# Mutating a minibinder against a helix-turn-helix regulator

The target is a helix-turn-helix transcriptional regulator from Eubacteriales, possibly just one domain of it. The binding site is mostly helical, with a hydrophobic stretch toward the C-terminus and a more polar patch near the N-terminus.

Target: MKYLHRLARNIKSLRAIHALTQEDLSLNTEISLSVLRELEHGRGNPTLSTLERLADGLDVDLSSLLAENCKLHIMDVYLPLFKQLNGFQSLSPENQAAAIQSFSDFIKIVFKTQQH

Starting 94-residue binder: KMEEIKKLIDELAKNPKIKKIKDEREAELDKKIEEVKSKVDADSPDNKLLIEILKEGATMGLGMSLSEIVVENSDDDDEKDDKLAVKLMRVIQQ

Predicted structure:
């Protein structure tokens, strides 16, 4: 079933972004670890309730969890962390802008499958 | 924080597949930093700080992407690598 494959990929991607182990996600969603591991392998037959718990625990809409490509706005997630680096606020405004542009370029390099 | 990120990247790169990806992306990031460095006055303290921040940002970006690759490609037998990748992401995010 094509949606089980999408679900497996999206669960793994989303929990990585949220820095969650399988155990963390299992606890947060109250889904058993064995069921979660089956879902991450593209197996199982989750109920709608299980899917809603997953969506809540991964902070996404249910439709995003089942999407072909559940793409987060990577810059929206990571740019604030970059701006928190020691010394960033000490840069001139010109070099703050250059740093942000360069970080955008770095993200394009390291997430090559998301380059357009 | 940066030293711990670099240590965890190196631990992930003990896997040869991850090491290959790390080395390729690190070279591309280094090239991008050198392009910026060539366009600025190297004697300016503001530009020296810029280059240092770019190096740290590249290390962050590398760590984030390797963590996602490891989790995306892990299975139950790779649980140690999955937990290492999550730890790296936590250090990046605090």
């Amino acid at each position: 079933m094509k949606y089980l494959h999408r679900l497996a990929r999206n669960i793994k991607s989303l929990r990585a972004i949220h820095a969650l182990t399988q155990e963390d996600l299992s606890l947060n969603t109250e889904i058993s670890l064995s069921v979660l591991r089956e879902l991450e392998h593209g197996r199982g037959n989750p109920t709608l309730s299980t899917l809603e718990r997953l969506a809540d625990g991964l902070d996404v809409d249910l439709s995003s969890l089942l999407a072909e490509n559940c793409k987060l706005h990577i810059m929206d997630v990571y740019l604030p962390l970059f701006k928190q680096l020691n010394g960033f606020q000490s840069l001139s405004p010109e070099n703050q802008a250059a740093a942000i542009q360069s970080f955008s370029d770095f993200i394009k390099i390291v997430f090559k499958t998301q380059q357009h | 924080k940066m030293e711990e990120i670099k240590k965890l990247i190196d631990e992930l790169a003990k896997n040869p597949k991850i090491k290959k990806i790390k080395d390729e992306r690190e070279a591309e990031l280094d090239k991008k930093i050198e392009e910026v460095k060539s366009k600025v006055d190297a004697d300016s303290p503001d530009n020296k700080l810029l280059i240092e921040i770019l190096k740290e940002g590249a290390t962050m970006g590398l760590g984030m992407s390797l963590s996602e690759i490891v989790v995306e490609n892990s299975d139950d037998d790779d649980e140690k690598d999955d937990k290492l990748a999550v730890k790296l992401m936590r250090v990046i995010q605090q």

All structures and outcomes here are model predictions, with no experimental testing. Each variant was built on, and compared with, the best design so far. Mutated residues belong to the binder, and their contact partners to the target.

## p.Leu49Phe, p.Ser74Glu, p.Arg90His

Leu49, in binder helix 3, lay against Gly87, Ser90 and Leu91, while loop residue Ser74 grazed Lys12. Arg90, in helix 4, hydrogen-bonded to the Ala19 backbone and formed a salt bridge with Asp24.

Predicted affinity was lower. Phe49 lost Ser90, Glu74 found no steady partner, and His90 kept neither polar bond. Any of these could have contributed.

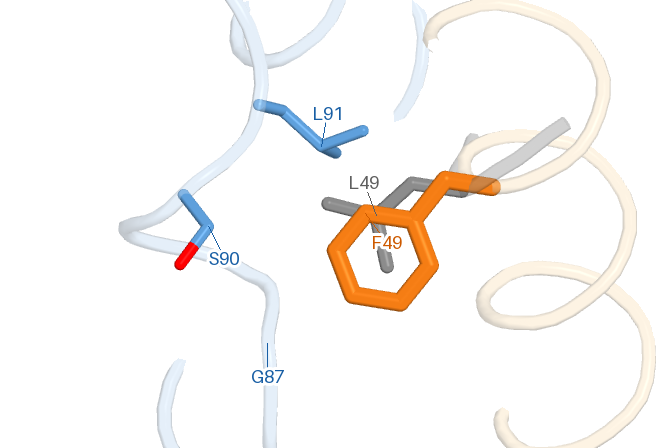
p.Leu49Phe beside Gly87, Ser90 and Leu91, with the old side chain gray, the new one orange and target residues blue. Throughout, dashed lines are the polar contacts of just the one model drawn; the text counts only contacts that most of the models share.

## p.Ile53Ala, p.Glu79Lys

Ile53, in helix 3, packed against Phe82, Gly87, Phe88 and Leu91. Glu79, in helix 4, paired with Arg37 but sat near negatively charged Glu23.

Predicted affinity hardly moved. Ala53 lost the phenylalanines, and Lys79 traded one repulsion for another, with Arg37. Neither original side chain seemed essential.

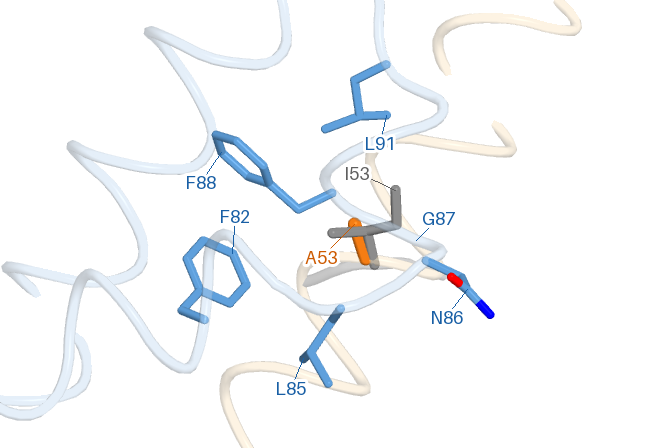
p.Ile53Ala near Phe82, Gly87, Phe88 and Leu91.

## p.Met60Ser, p.Glu68Asp, p.Met89Ile

In helix 3, Met60 touched Leu81, Phe82 and Leu85, and Glu68 touched Ile17 and Phe111 while hydrogen-bonding to Tyr78. Met89, in helix 4, contacted Ala19 and Tyr78.

Predicted affinity was far lower, and the binder could not be placed reliably. Shortening all these side chains together may have removed too much packing.

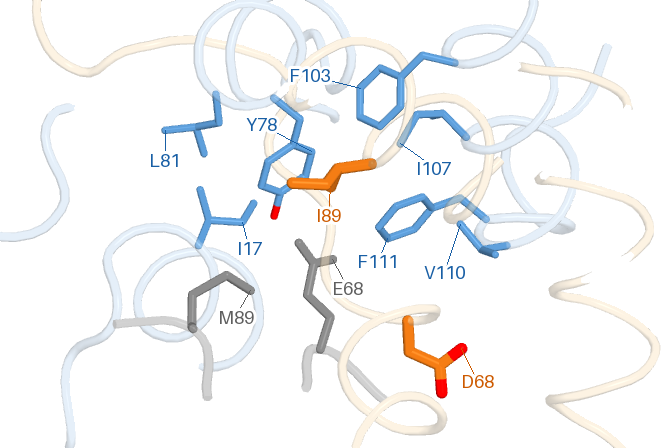
p.Met89Ile and p.Glu68Asp, overlaid on the earlier pose, near Ile17, Tyr78 and Phe111.

## p.Lys32Arg, p.Leu49Lys, p.Arg90Tyr

Lys32, in helix 2, paired with Asp105 and leaned on Phe106 and Ile109. Leu49 and Arg90 had their starting contacts.

The result was similar predicted affinity. Lys49 hydrogen-bonded to Ser90, while the salt bridges to Asp105 and Asp24 disappeared, suggesting that both were expendable.

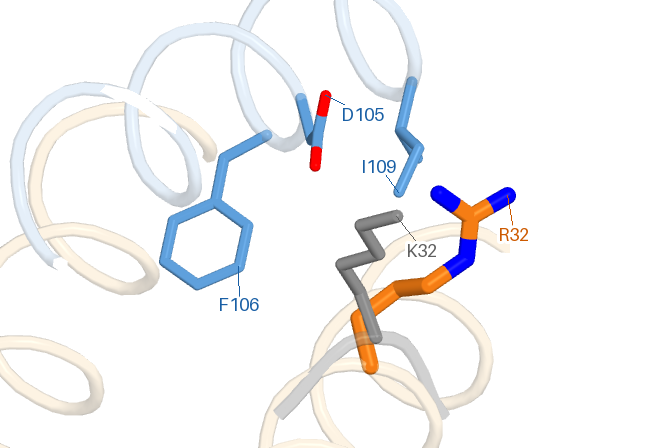
p.Lys32Arg beside Asp105, Phe106 and Ile109.

## p.Met64Asp, p.Asp76His, p.Lys83Asn

Met64, in helix 3, rested on Tyr78 and Phe103. Asp76, in a loop, only brushed His41, as Lys83 in helix 4 did Glu23.

This variant had much lower predicted affinity, although Asp64 hydrogen-bonded to Tyr78 and His76 reached Arg37. The likeliest cost was stripping water from a carboxylate to place it among aromatic rings.

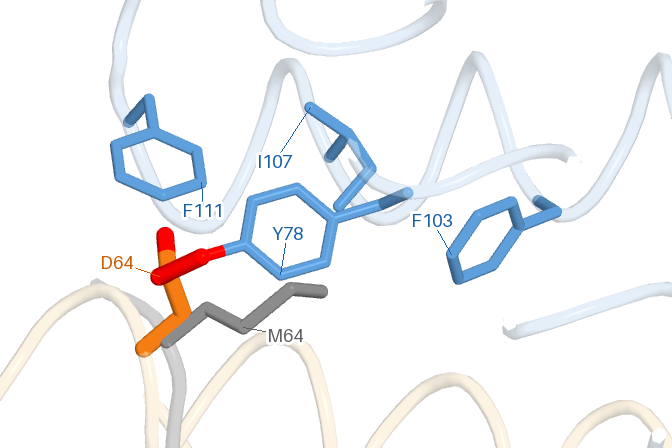
p.Met64Asp among Tyr78, Phe103 and Phe111.

## p.Asp46Thr, p.Gly61Trp, p.Gln93Phe

In helix 3, Asp46 hydrogen-bonded to Ser92 and Asn95, and Gly61 skimmed Val110. Gln93, ending helix 4, bonded to the Ile17 backbone.

Predicted affinity came out lower. Trp61 packed widely, from Tyr78 to Val110, but Thr46 and Phe93 lost their predecessors' hydrogen bonds. Nearby packing also slipped, so tryptophan may have been too bulky.

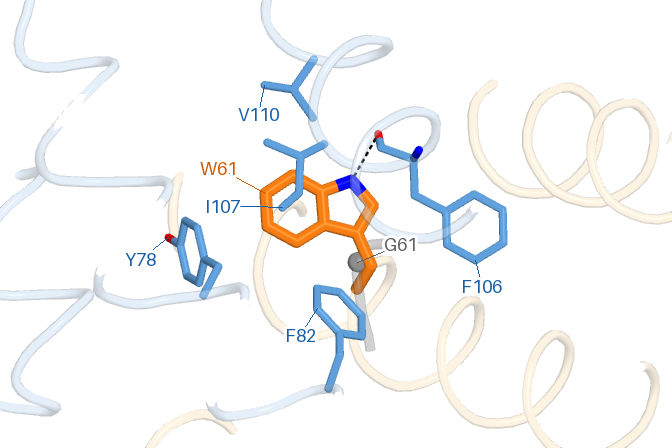
p.Gly61Trp against Tyr78, Phe82, Phe106, Ile107 and Val110.

## p.Arg25Gln, p.Leu49Ile, p.Lys83Ala

Arg25, in helix 2, packed on Val110 and hydrogen-bonded to its backbone. Leu49 sat by Leu91, and Lys83 was peripheral.

Little changed in predicted affinity. Gln25 preserved both interactions, so positive charge seemed unnecessary there. Ile49 retained Gly87 and Leu91, and Ala83 had no steady contact.

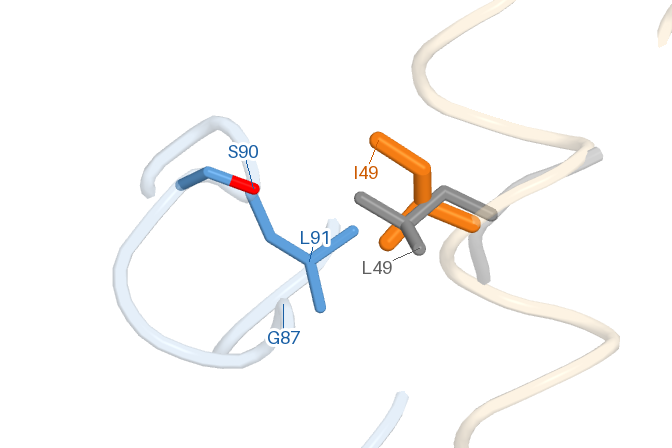
p.Leu49Ile beside Gly87, Ser90 and Leu91.

## p.Lys32Asn, p.Leu49Ala, p.Leu54Tyr

Lys32 and Leu54, the latter in helix 3, both covered Phe106. Leu54 also met Ala99 and Ser102, and Leu49 covered Leu91.

Lower predicted affinity followed. Asn32 and Ala49 scarcely reached the target, and Tyr54 lost Phe106. Thinner hydrophobic coverage probably mattered.

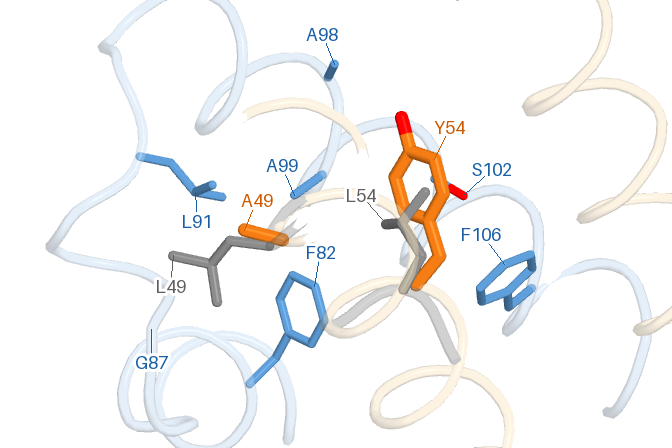
p.Leu54Tyr and p.Leu49Ala near Leu91, Ala99, Ser102 and Phe106.

## p.Arg25Tyr, p.Ser65Gly, p.Gln93Lys

Arg25 and Gln93 bonded to the backbones of Val110 and Ile17, respectively. Ser65, in helix 3, packed against Val110 and Phe111.

Predicted affinity was higher, and all three mutations were carried forward. Tyr25 and Lys93 kept those backbone bonds, while Gly65 made only light contact. The contacts offer no clear explanation for the gain.

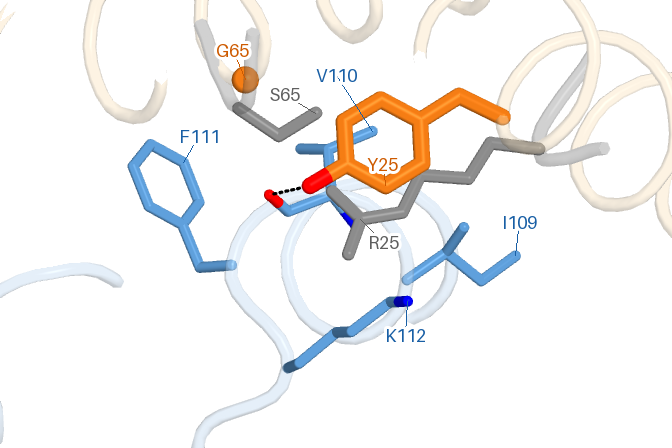
p.Arg25Tyr and p.Ser65Gly near Val110 and Phe111.

## p.Tyr25Phe, p.Lys83Arg, p.Met89Phe

Tyr25 bonded to the Val110 backbone, Lys83 grazed Thr21 and Glu23, and Met89 touched Ala19 and Tyr78.

These changes left predicted affinity lower. Phe25, lacking a hydroxyl, lost its hydrogen bond, Arg83 stayed peripheral, and Phe89 added Ala16. The missing bond or a poorly fitting ring at 89 could explain it.

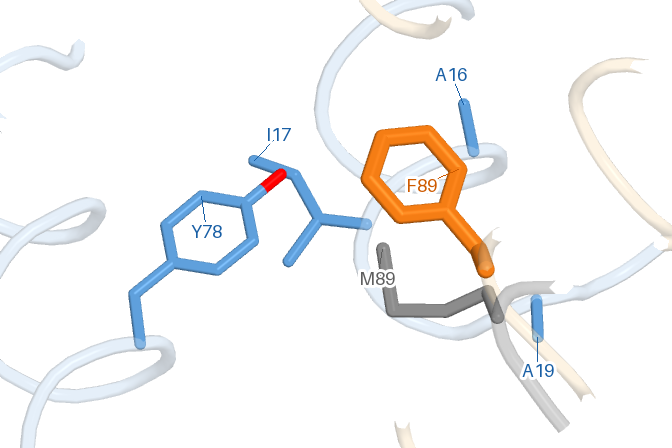
p.Met89Phe beside Ala16, Ala19 and Tyr78.

## p.Gly61Ala, p.Glu68Arg

Gly61 lightly contacted Phe82 and Val110, while Glu68 now lay against Ser13 and Phe111.

The pair gave higher predicted affinity and was kept. Ala61 packed on Phe82, Phe106 and Ile107, and Arg68 on Ile17, Ile74 and Phe111. A methyl group plausibly filled space without tryptophan's bulk, and alanine also favors helices, though the mutations' effects were not separated.

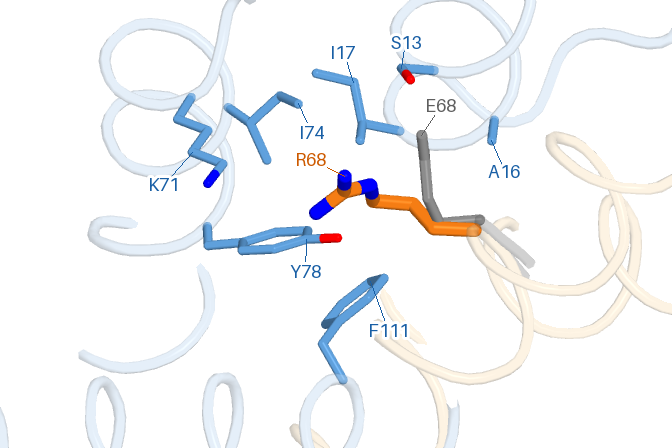
p.Glu68Arg among Ile17, Ile74 and Phe111.

## p.Asp46Glu, p.Val71Thr, p.Ser74Gly

Asp46 bonded to and packed against Ser92 and Asn95. Val71, in helix 3, touched Lys12 and Ala16, and Ser74 now made a backbone hydrogen bond with Lys12.

Predicted affinity dropped sharply. Glu46 kept the hydrogen bonds without the packing, and both Thr71 and Gly74 lost Lys12. Separate edges of the interface may have loosened at once.

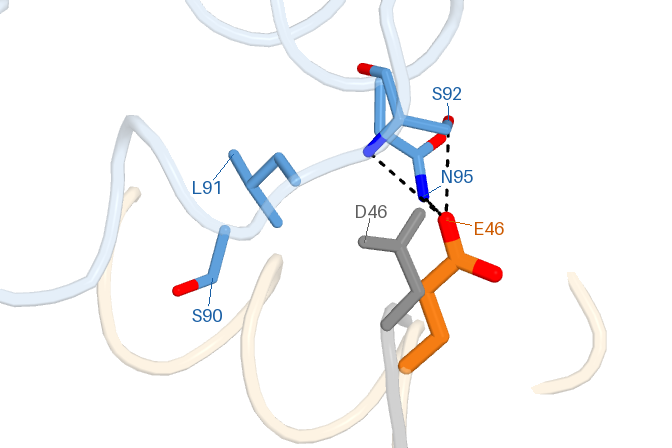
p.Asp46Glu beside Ser92 and Asn95.

## p.Ile53Leu, p.Ile92Trp

Ile53 contacted Gly87, Phe88, Leu91 and Phe103. Ile92, in helix 4, just reached Leu81.

Far lower affinity was predicted. Leu53 lost only Phe103, and Trp92 made no stable target contact. Since alanine had been tolerated at 53, tryptophan disturbing the binder's own packing is plausible, but the contacts do not settle it.

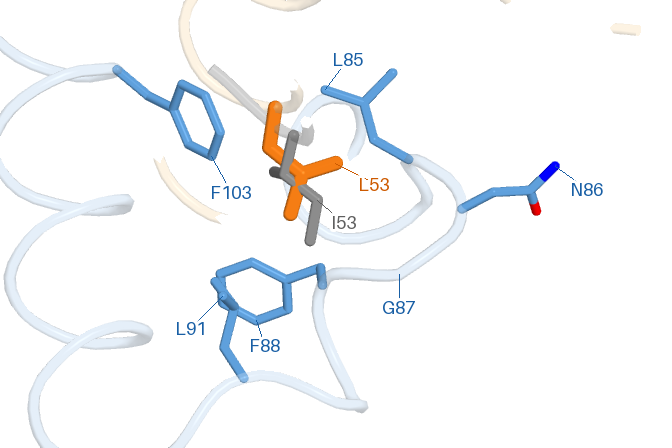
p.Ile53Leu near Phe88, Leu91 and Phe103.

## p.Met60Thr, p.Met89Tyr, p.Lys93Ile

Met60 spanned Leu81, Phe82 and Leu85, Met89 touched Ile17, Ala19 and Tyr78, and Lys93 now rested on Leu81.

The variant's predicted affinity was lower. Tyr89 spread to Ala16 and Leu81, and Ile93 kept Leu81, but Thr60 retained only Phe82. As with serine earlier, a short polar residue at 60 probably left hydrophobic surface uncovered.

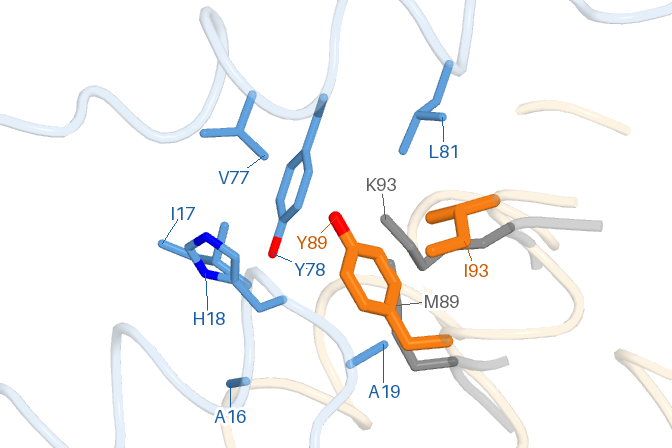
p.Met89Tyr and p.Lys93Ile near Ile17, Ala19, Tyr78 and Leu81.

## p.Met64Ile, p.Ser67Gly, p.Arg68Val

In helix 3, Met64 now touched Tyr78, Leu81, Phe82 and Ile107. Ser67 grazed Ala16, and Arg68 lay along Ile17, Ile74 and Phe111.

Predicted affinity rose, making this the best design so far. Ile64 kept Tyr78 and Phe82, Gly67 still grazed Ala16, and Val68 met Ser13 and Phe111. Binder Glu72 gained a salt bridge to Lys71, and binder Ile92 reached Tyr78. Compact nonpolar side chains may have let the helices seat better.

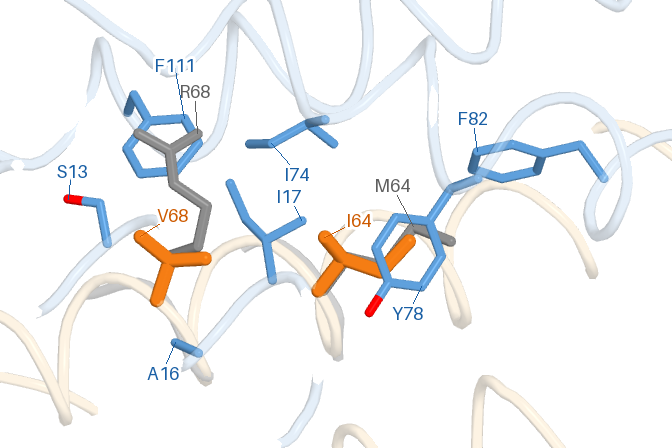
p.Arg68Val and p.Met64Ile near Ser13, Tyr78, Phe82 and Phe111.

## p.Leu29Met, p.Lys32Arg

In helix 2, Leu29 touched Phe106 and Lys32 touched Ile109.

Predicted affinity stayed about level. Met29 added Ile109, Arg32 kept it, and binder Tyr25 lost Phe106. These conservative swaps apparently just redistributed packing.

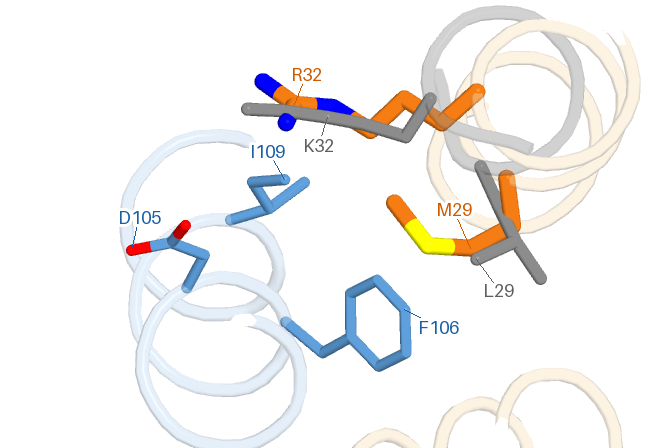
p.Leu29Met and p.Lys32Arg beside Phe106 and Ile109.

## p.Ile21Thr, p.Asn73Leu, p.Asp76Tyr

Ile21, in helix 2, packed on Gln114, which Asn73 in helix 3 also brushed. Asp76 grazed His41.

No real shift in predicted affinity resulted. Thr21 and Leu73 had no steady partners, while Tyr76 packed on His41. These rim positions seemed to contribute little.

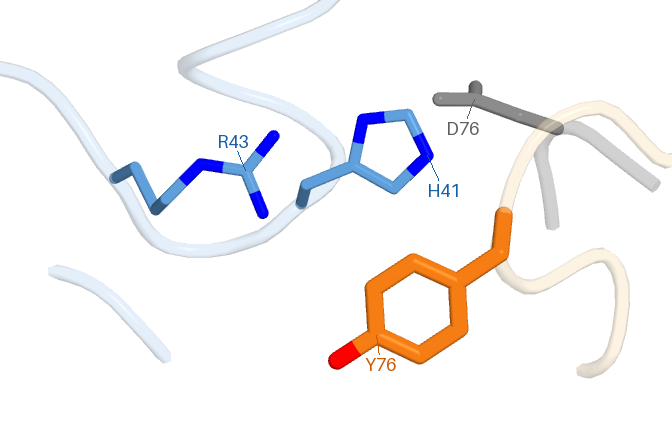
p.Asp76Tyr near His41 and Arg43.

## What the predictions favor

The best design overall carried p.Arg25Tyr, p.Gly61Ala, p.Met64Ile, p.Ser65Gly, p.Ser67Gly, p.Glu68Val and p.Gln93Lys. Its predicted affinity was far higher than the starting binder's, with a confidently modelled interface.

Final binder: KMEEIKKLIDELAKNPKIKKIKDEYEAELDKKIEEVKSKVDADSPDNKLLIEILKEGATMALGIGLGVIVVENSDDDDEKDDKLAVKLMRVIKQ

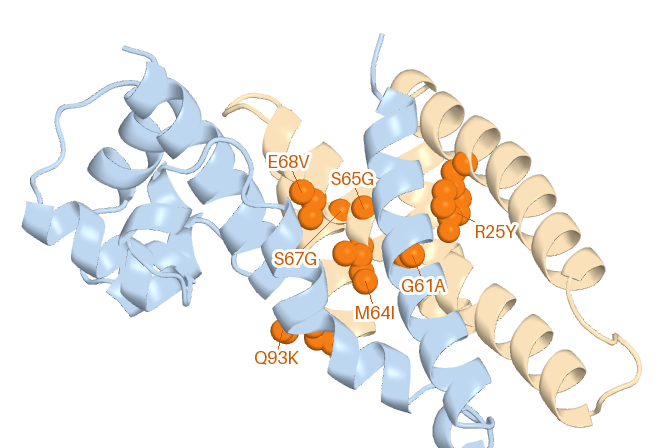
The final complex, with the target pale blue, the binder pale orange and side chains differing from the start as orange spheres.

Binder helix 3 carried most of the interface, covering target Tyr78, Phe82, Leu91, Phe106 and Phe111. The predictions favor moderately sized hydrophobic residues there: Leu50, Leu54, Met60, Ile64 and Val68, with small residues at 61 and 65. On the flanking helices, they favor Tyr25 against target Val110 and flexible Met89 against target Tyr78.

At the edges, they favor keeping binder Asp46 by target Ser92 and Asn95, and binder Val71 and Ser74 near target Lys12. Individual salt bridges appeared less important.

They argue against a negative charge at binder position 64, short polar residues at 60, and large rings at 61, 89 or 92, even when those add contacts. Because every variant combined mutations, each single-position preference remains an inference.